The target was bacterial large ribosomal subunit protein bL21.

Target sequence: MYAIVRAGGRQHKVAVGDVLEIDRVDVKQGDSVELSTILVVDGEAVTSDPWVLAGIKVHAEVVDHTKGEKITILRYKNKTGYRRRQGHRQRHTAVRITSIDSAK

Starting minibinder sequence: PPEYVKALKEALEGDGRADFTVDGQDFEMNVWQSPIFYIIVLEAEKGGEEYDIVFVFRKSEAKKLPKNFERQAKLRIKKFLQ

Structure prediction before any mutation:
């Protein structure tokens, strides 16, 4: 069983127990958040109807608040054609998926 | 070929992402895979609201994927643009 969720303007494919990084949310470590659901797949059963999905939640628990690794600021290469973006540390929240509601 | 079919080919040959435009409307395509499905999500912003158009295809039918996607996407994108 897995879901495609939107968190922080990005899509993630998640199952219960997965840990993912999302844009920072103002939720205390150990507290729960709900993620917007685009799709739920349970074996061969697929739920993508927005009316059904409105009653389905993906629940996660905040594990940590971090500054991410350097993401990117585009800058000129100095040799070998390597592209490097100078880092801007975005604030992140690590969450663990605790449950995906069933589409029953 | 239509832009959304070109985008699908680009996404499948690359990192699962490709953008395209139909009649001035921008779309972001994301292609996700699982053991039995290809999942195609078209993201669009219209009137300040975000919309997702979801397509699901079995991997057992992967030979027909571009044709089946083209047929379904033509109808659903047209409806979205109305």
């Amino acid at each position: 069983m897995y879901a495609i969720v939107r968190a922080g303007g990005r899509q993630h494919k998640v199952a219960v127990g997965d840990v993912l990084e999302i844009d920072r949310v103002d939720v205390k470590q150990g507290d729960s958040v709900e993620l917007s659901t685009i799709l739920v797949v349970d074996g061969e059963a697929v739920t993508s109807d927005p009316w059904v999905l409105a009653g389905i939640k993906v629940h996660a628990e905040v594990v940590d608040h971090t500054k991410g690794e350097k993401i990117t600021i585009l800058r000129y290469k100095n040799k070998t054609g390597y592209r490097r973006r100078q880092g801007h540390r975005q604030r992140h929240t690590a969450v663990r998926i605790t449950s995906i509601d069933s589409a029953k | 070929p239509p832009e959304y079919v070109k985008a699908l080919k680009e996404a499948l040959e690359g990192d699962g992402r490709a953008d395209f435009t139909v009649d001035g409307q921008d779309f972001e395509m994301n292609v996700w895979q699982s053991p039995i499905f290809y999942i195609i999500v078209l993201e669009a912003e219209k009137g300040g609201e975000e919309y997702d158009i979801v397509f699901v295809f079995r991997k057992s039918e992967a030979k027909k994927l571009p044709k089946n996607f083209e047929r379904q996407a033509k109808l659903r994108i047209k409806k979205f643009l109305q």

All structures and binding outcomes here were computed from predicted complexes, not measured.

Round 1 put serine in place of the binder's Asp52, which was predicted to be harmless. The aspartate, on strand 4, had formed a salt bridge with target Arg6 and rested against target Ile38. Serine lost both contacts but hydrogen bonded to Arg6, while binder Glu43 gained a hydrogen bond to target Gln11, perhaps making up the difference. The starting design remained the template, the best design so far.

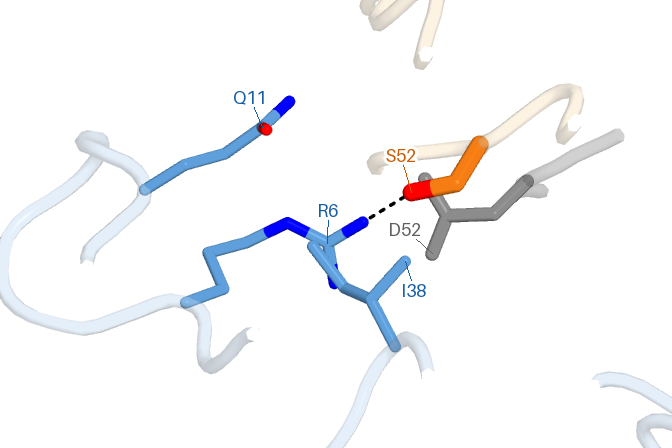
Serine (orange) in place of binder Asp52 (gray), with target Arg6, Gln11 and Ile38 in blue. These views use one predicted model apiece and draw its polar contacts as dashes; the discussion ignores those that don't recur across predictions.

With threonine in place of binder Val54 in round 2, computed binding went down. Valine, also on strand 4, had leaned on target Ser48, and the variant could not be placed reliably on the target. Threonine has nearly the shape of valine, so its polar hydroxyl was the likely problem.

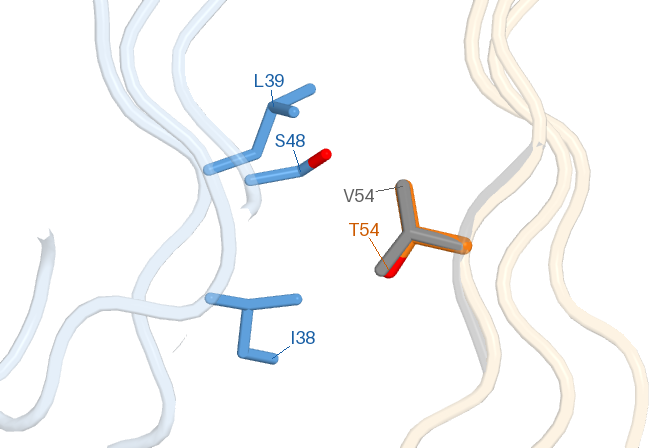
Threonine in place of Val54, overlaid on the template's pose beside target Ile38, Leu39 and Ser48.

Round 3 combined isoleucine in place of binder Gln33, methionine in place of Ile36, isoleucine in place of Glu43 and leucine in place of Val56, and came out behind in the prediction. In that order, the original residues had supplied a backbone hydrogen bond to target Lys13, contact with target Glu44, a salt bridge to target Arg6 and contact with target Val46. No dependable binding mode emerged, and no single substitution could be blamed.

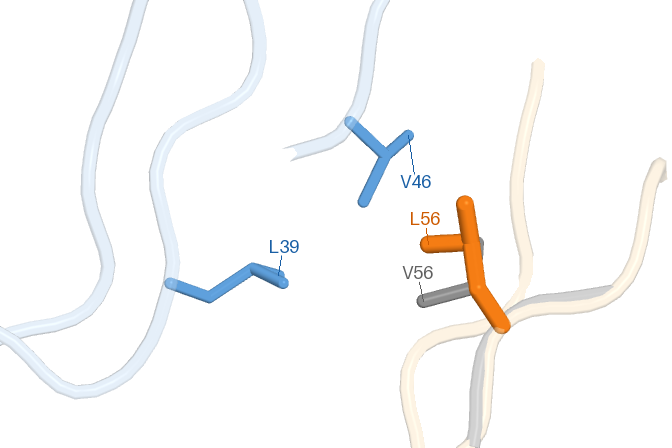
Leucine in place of Val56, overlaid on the template's pose beside target Leu39 and Val46.

Tyrosine in place of binder Trp32, in round 4, was computed to be unfavorable. From strand 2, tryptophan had covered the target's Ile4, Gln11, His12 and Lys13 and hydrogen bonded to Gln11. The tyrosine variant's placement was uncertain, possibly because a smaller ring could not span the same patch.

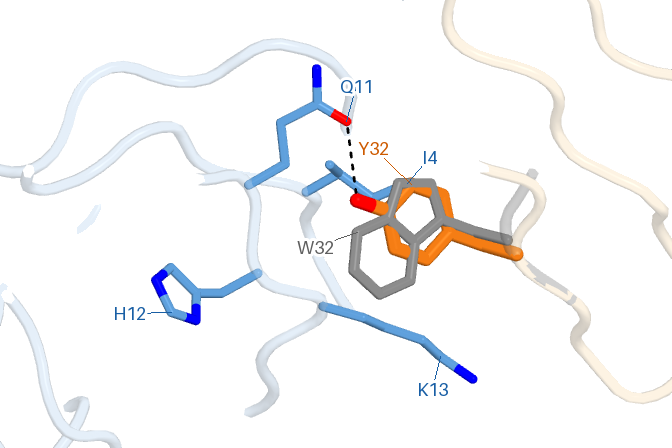
Tyrosine in place of Trp32, with target Ile4, Gln11, His12 and Lys13.

In round 5, proline went in place of binder Val54, and computed binding went up. The residue's contact moved from target Ser48 to target Ile38, plausibly a better partner for a nonpolar side chain. Binder Asn30 and Asp52 gained hydrogen bonds to target Gln11, while Trp32 lost its own and Asn30 stopped packing there. Proline often disrupts strands because it lacks a backbone NH, but this site appeared to accommodate it. The variant became the template.

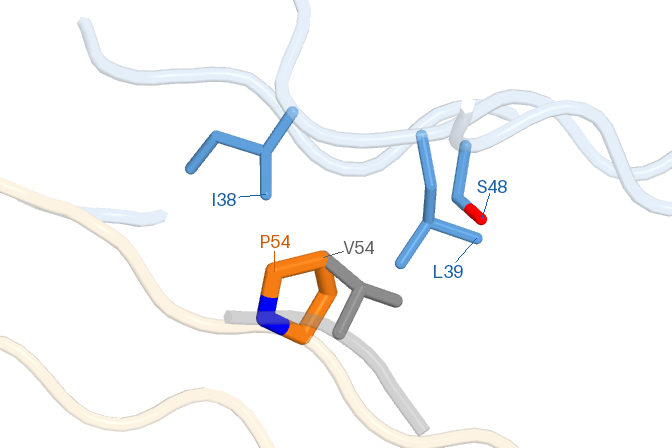
Proline in place of Val54, with target Ile38, Leu39 and Ser48.

Round 6 put glutamate in place of both Arg17 and Asp19 of the binder, serine in place of Trp32 and methionine in place of Ile39. The variant was predicted to bind far more weakly and had no trustworthy pose. Arg17 had sat near the like-charged target Arg10, Asp19 had lacked a steady partner, and Ile39 had touched target Tyr2. Given round 4, losing tryptophan's broad contact was the leading suspect, though it was not isolated here.

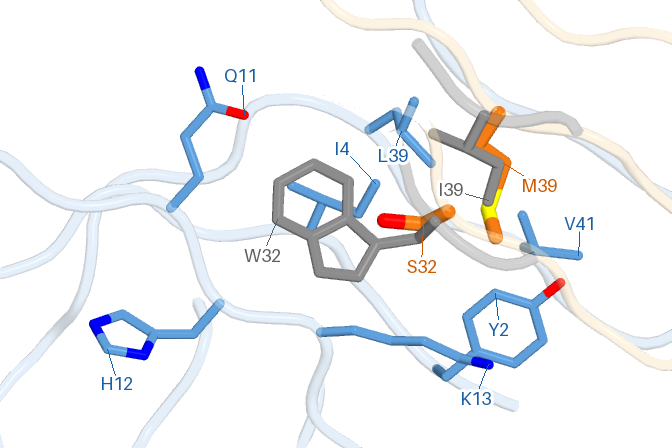
Methionine in place of Ile39 and serine in place of Trp32, with target residues including Tyr2, Ile4, Gln11 and Lys13.

Glutamate in place of binder Arg58 was predicted to be harmful in round 7. The arginine had reached from strand 4 to form a salt bridge with Glu44 in a target loop. Its replacement made no lasting contact, as one would expect of an acid facing another acid.

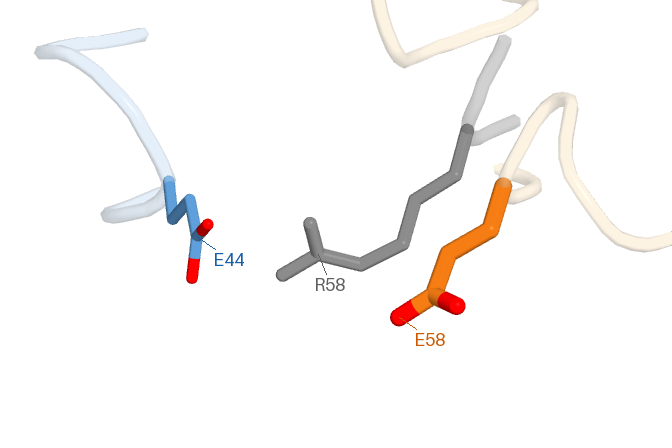
Glutamate in place of Arg58, with target Glu44.

Round 8 brought tyrosine in place of binder Phe20, aspartate in place of Thr21 and leucine in place of both Asn30 and Asp52. Computed binding went down sharply, leaving no reliable complex. Phe20 and Thr21, on strand 1, had not steadily touched the target. The leucines seemed likelier causes, since they could not reproduce the hydrogen bonds to target Gln11 or the salt bridge to target Arg6.

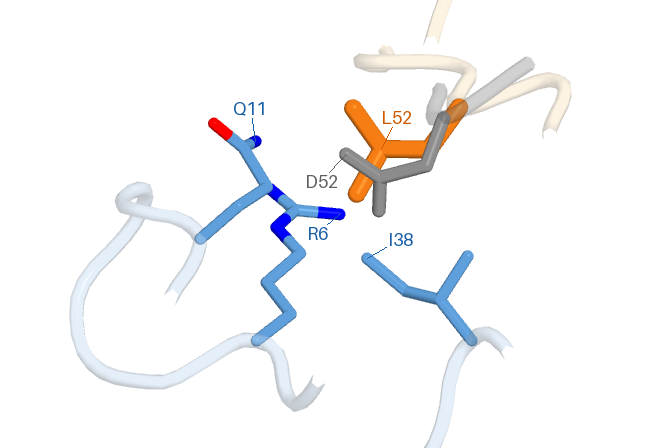
Leucine in place of Asp52, with target Arg6, Gln11 and Ile38.

Asparagine in place of binder Asp52 came out behind in the prediction for round 9. It kept contact with target Ile38 but lost the salt bridge to target Arg6 and the hydrogen bond to target Gln11. Binder Asn30 also traded its Gln11 hydrogen bond for simple contact, and Pro54 came away from Ile38. Asparagine is about the size of aspartate, which pointed to the lost polar links as the cause.

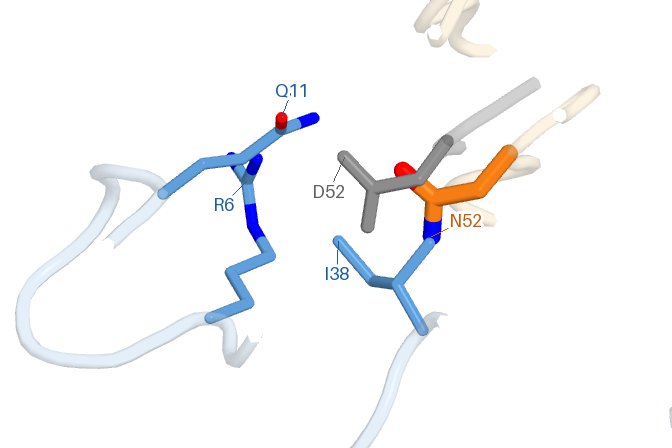
Asparagine in place of Asp52, with target Arg6, Gln11 and Ile38.

Round 10, with arginine in place of binder Asp52, was computed to be strongly unfavorable. Although arginine touched the target's Arg6 and Ile38 and hydrogen bonded to its Ser36, it set a positive charge beside Arg6. The binder shifted, gaining other contacts with target Gln11 but losing Asn30's hydrogen bond and Pro54's hold on Ile38. Repulsion and bulk probably both contributed.

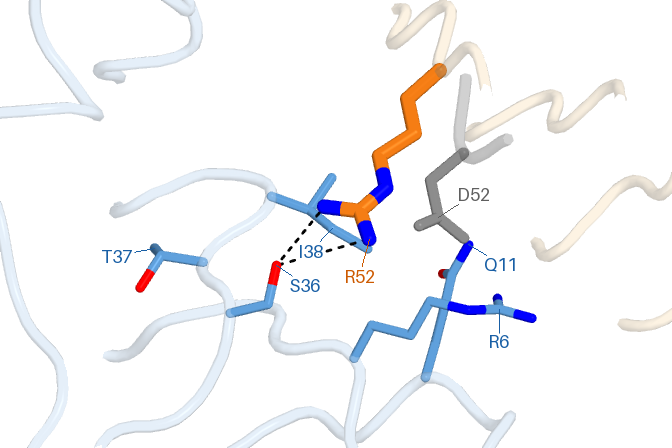
Arginine in place of Asp52, with target Arg6, Gln11, Ser36, Thr37 and Ile38.

When round 11 put glycine in place of binder Asp52, computed binding went down steeply. The model found no convincing arrangement for the complex. Glycine has no side chain to offer target Arg6, Gln11 or Ile38, and its flexibility may also have loosened strand 4.

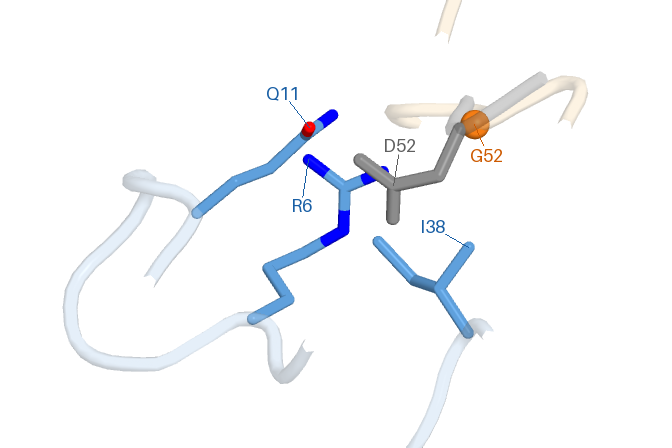
Glycine in place of Asp52, with target Arg6, Gln11 and Ile38.

In round 12, the binder received alanine in place of Asp19, leucine in place of Asn30, lysine in place of Gln33 and aspartate in place of Glu50, and was predicted to bind more weakly. Ala19 only grazed target Lys77, position 33 still brushed target Lys13, and Asp50 preserved glutamate's salt bridge to target Arg6. The clearest loss, and a possible cause, was at position 30, where leucine touched target Gln11 but could not hydrogen bond to it.

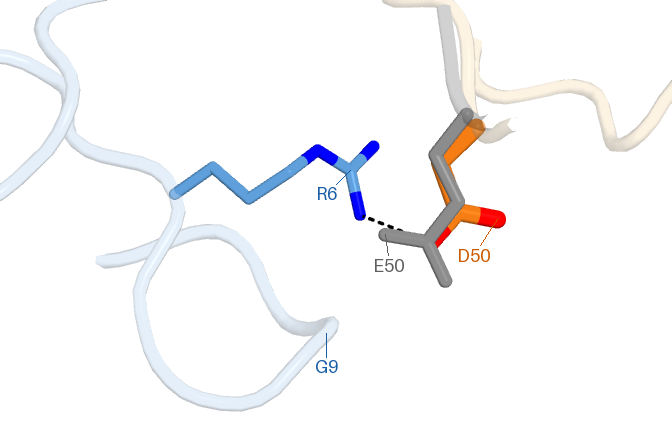
Aspartate in place of Glu50, with target Arg6 and Gly9.

Round 13 tried lysine in place of binder Gln33 alone, and computed binding was essentially unchanged. Both residues made only glancing contact with target Lys13, suggesting that the previous round's decline came from its other substitutions. The template kept glutamine.

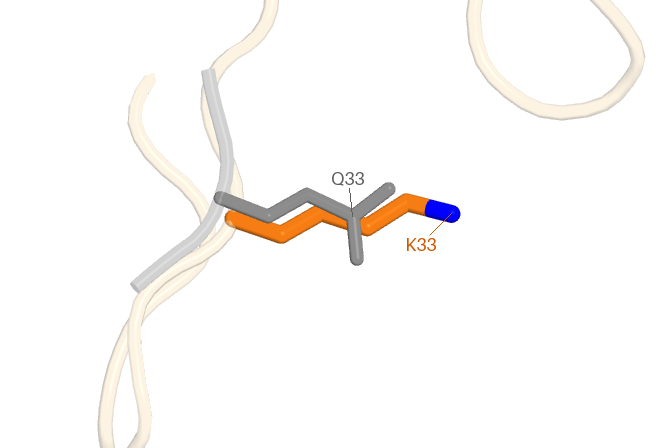
Lysine in place of Gln33, with no target residue near enough to be drawn.

Round 14 used lysine in place of binder Arg17, asparagine in place of Asp19, glutamine in place of Glu28 and aspartate in place of Asn30, a set predicted to be very harmful. The variant had no well-defined position on the target. Asn30 had hydrogen bonded to target Gln11, whereas Arg17 had merely neighbored target Arg10 and the others had no steady partners. Position 30 was again a suspect, but the contacts did not explain so large a drop.

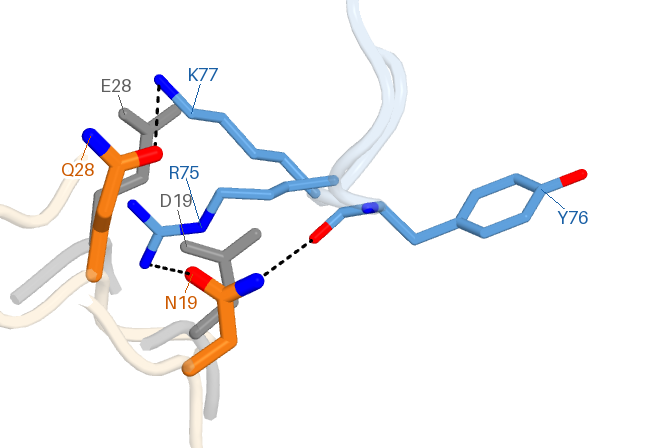
Glutamine in place of Glu28 and asparagine in place of Asp19, with target Arg75, Tyr76 and Lys77.

With phenylalanine in place of binder Ile39, round 15 came out behind in the prediction. From strand 3, isoleucine had touched target Tyr2, while phenylalanine also reached the target's Ile4, Leu39 and Val41. The wider contact did not account for the outcome, though the ring may have been too bulky to fit comfortably.

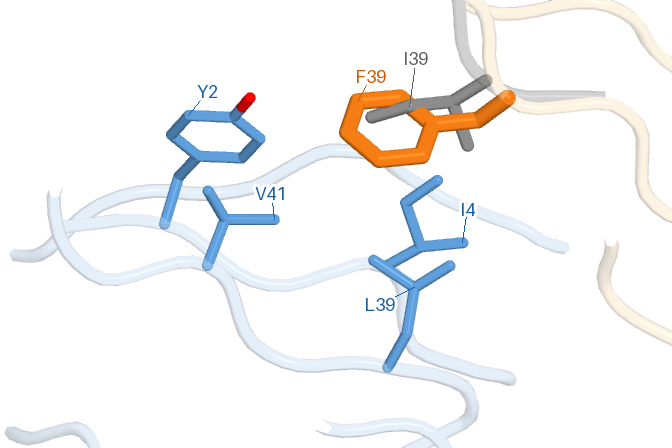
Phenylalanine in place of Ile39, with target Tyr2, Ile4, Leu39 and Val41.

Round 16 put asparagine in place of binder Phe37, glutamate in place of Leu42, tyrosine in place of Glu43 and phenylalanine in place of Val56, and was computed to be highly unfavorable. No credible pose remained. Phe37 had lain against the target's Val41, Glu44 and Val46, with binder Val56 also meeting Val46. Leu42 had skimmed target Gln11, and Glu43 had paired with target Arg6. Disturbed hydrophobic packing was a plausible cause, but the effects could not be separated.

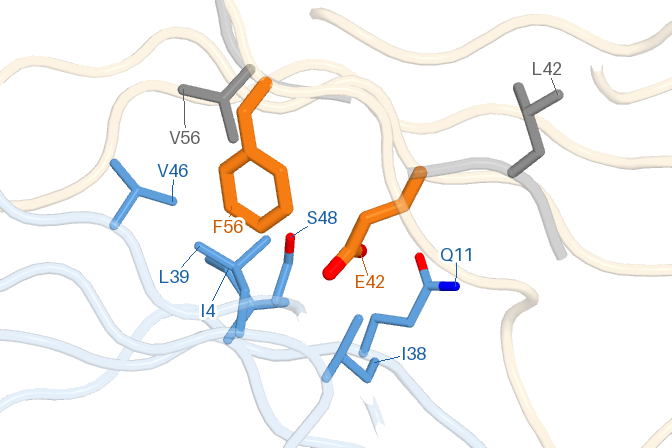
Phenylalanine in place of Val56 and glutamate in place of Leu42, overlaid on the template's pose with target residues including Gln11, Leu39 and Val46.

Aspartate in place of binder Ser34 was predicted to be helpful in round 17. Like serine, this loop residue lay against target Tyr2 and hydrogen bonded to it. Elsewhere, binder Gln33 regained its backbone hydrogen bond to target Lys13, Ile39 lost contact with Tyr2, and Arg17 came near the like-charged target Arg75. These mixed changes offered no clear explanation. The variant became the template.

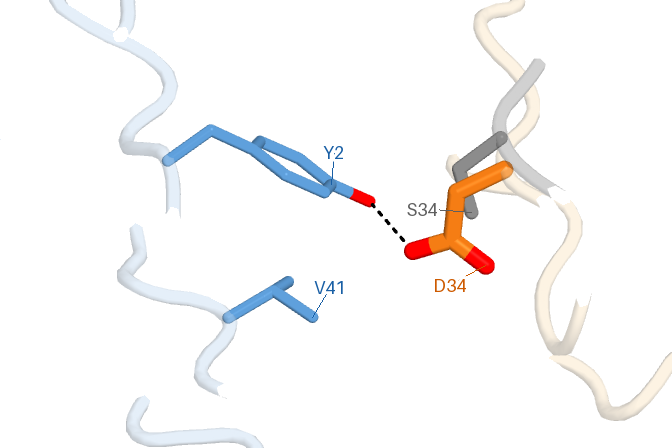
Aspartate in place of Ser34, with target Tyr2 and Val41.

Round 18 placed leucine in place of both Glu28 and Asp34 of the binder, alanine in place of Glu43 and threonine in place of Glu50. The variant was predicted to bind more tightly and became the template. Leu28 lost a faint contact with target Arg75, and Leu34 rested on target Tyr2 without a hydrogen bond. Ala43 and Thr50 gave up their salt bridges to target Arg6, though Thr50 still leaned on it. Binder Ile39 returned to Tyr2, Arg17 moved away from Arg75, and Gln33 lost its backbone hydrogen bond. Nonpolar packing around Tyr2 or less crowding of acids near binder Asp52 may have helped, but no substitution was tested alone.

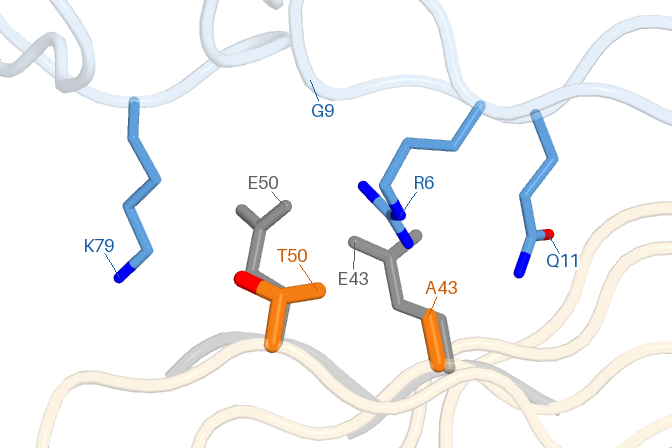
Alanine in place of Glu43 and threonine in place of Glu50, with target Arg6, Gly9, Gln11 and Lys79.

That variant was the best overall, far ahead of the start in the prediction and with a confidently modelled interface. It carried forward Leu28, Leu34, Ala43, Thr50 and Pro54.

Final sequence: PPEYVKALKEALEGDGRADFTVDGQDFLMNVWQLPIFYIIVLAAEKGGETYDIPFVFRKSEAKKLPKNFERQAKLRIKKFLQ

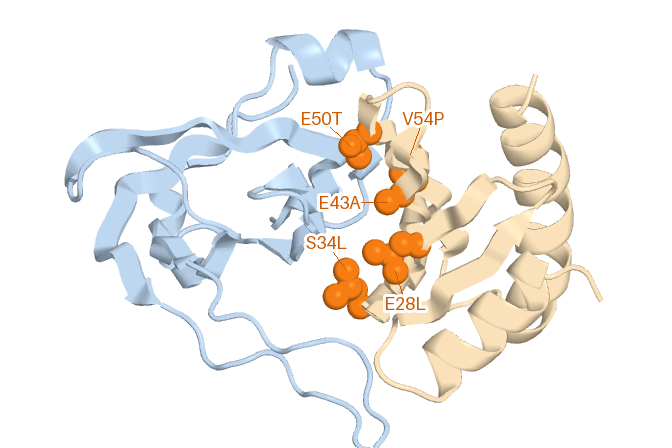
The final complex, with the target pale blue, the binder pale orange and side chains that differ from the start as orange spheres.

Overall, the predictions favored a largely nonpolar binder face with a few well-placed polar groups. Binder Trp32 covered the target's Ile4, Gln11, His12 and Lys13, while Phe37 and Val56 met the patch around target Val46. Leu34 and Ile39 supplied aliphatic contact with target Tyr2, and the compact binder Val41 and Pro54 sat against target Ile38. The favored polar pairings were binder Asn30 with target Gln11, Arg58 with target Glu44, and a short side chain at position 52 able to bond to target Arg6. Aspartate filled that role, and serine matched it in the starting design, whereas the acids at binder positions 43 and 50 were dispensable in the best combination.

The predictions disfavored a smaller residue at binder position 32, phenylalanine at 39, threonine at 54, an acid at 58, and asparagine, arginine or glycine at 52. Every variant that replaced Asn30 also fell behind in the prediction, though always alongside other substitutions.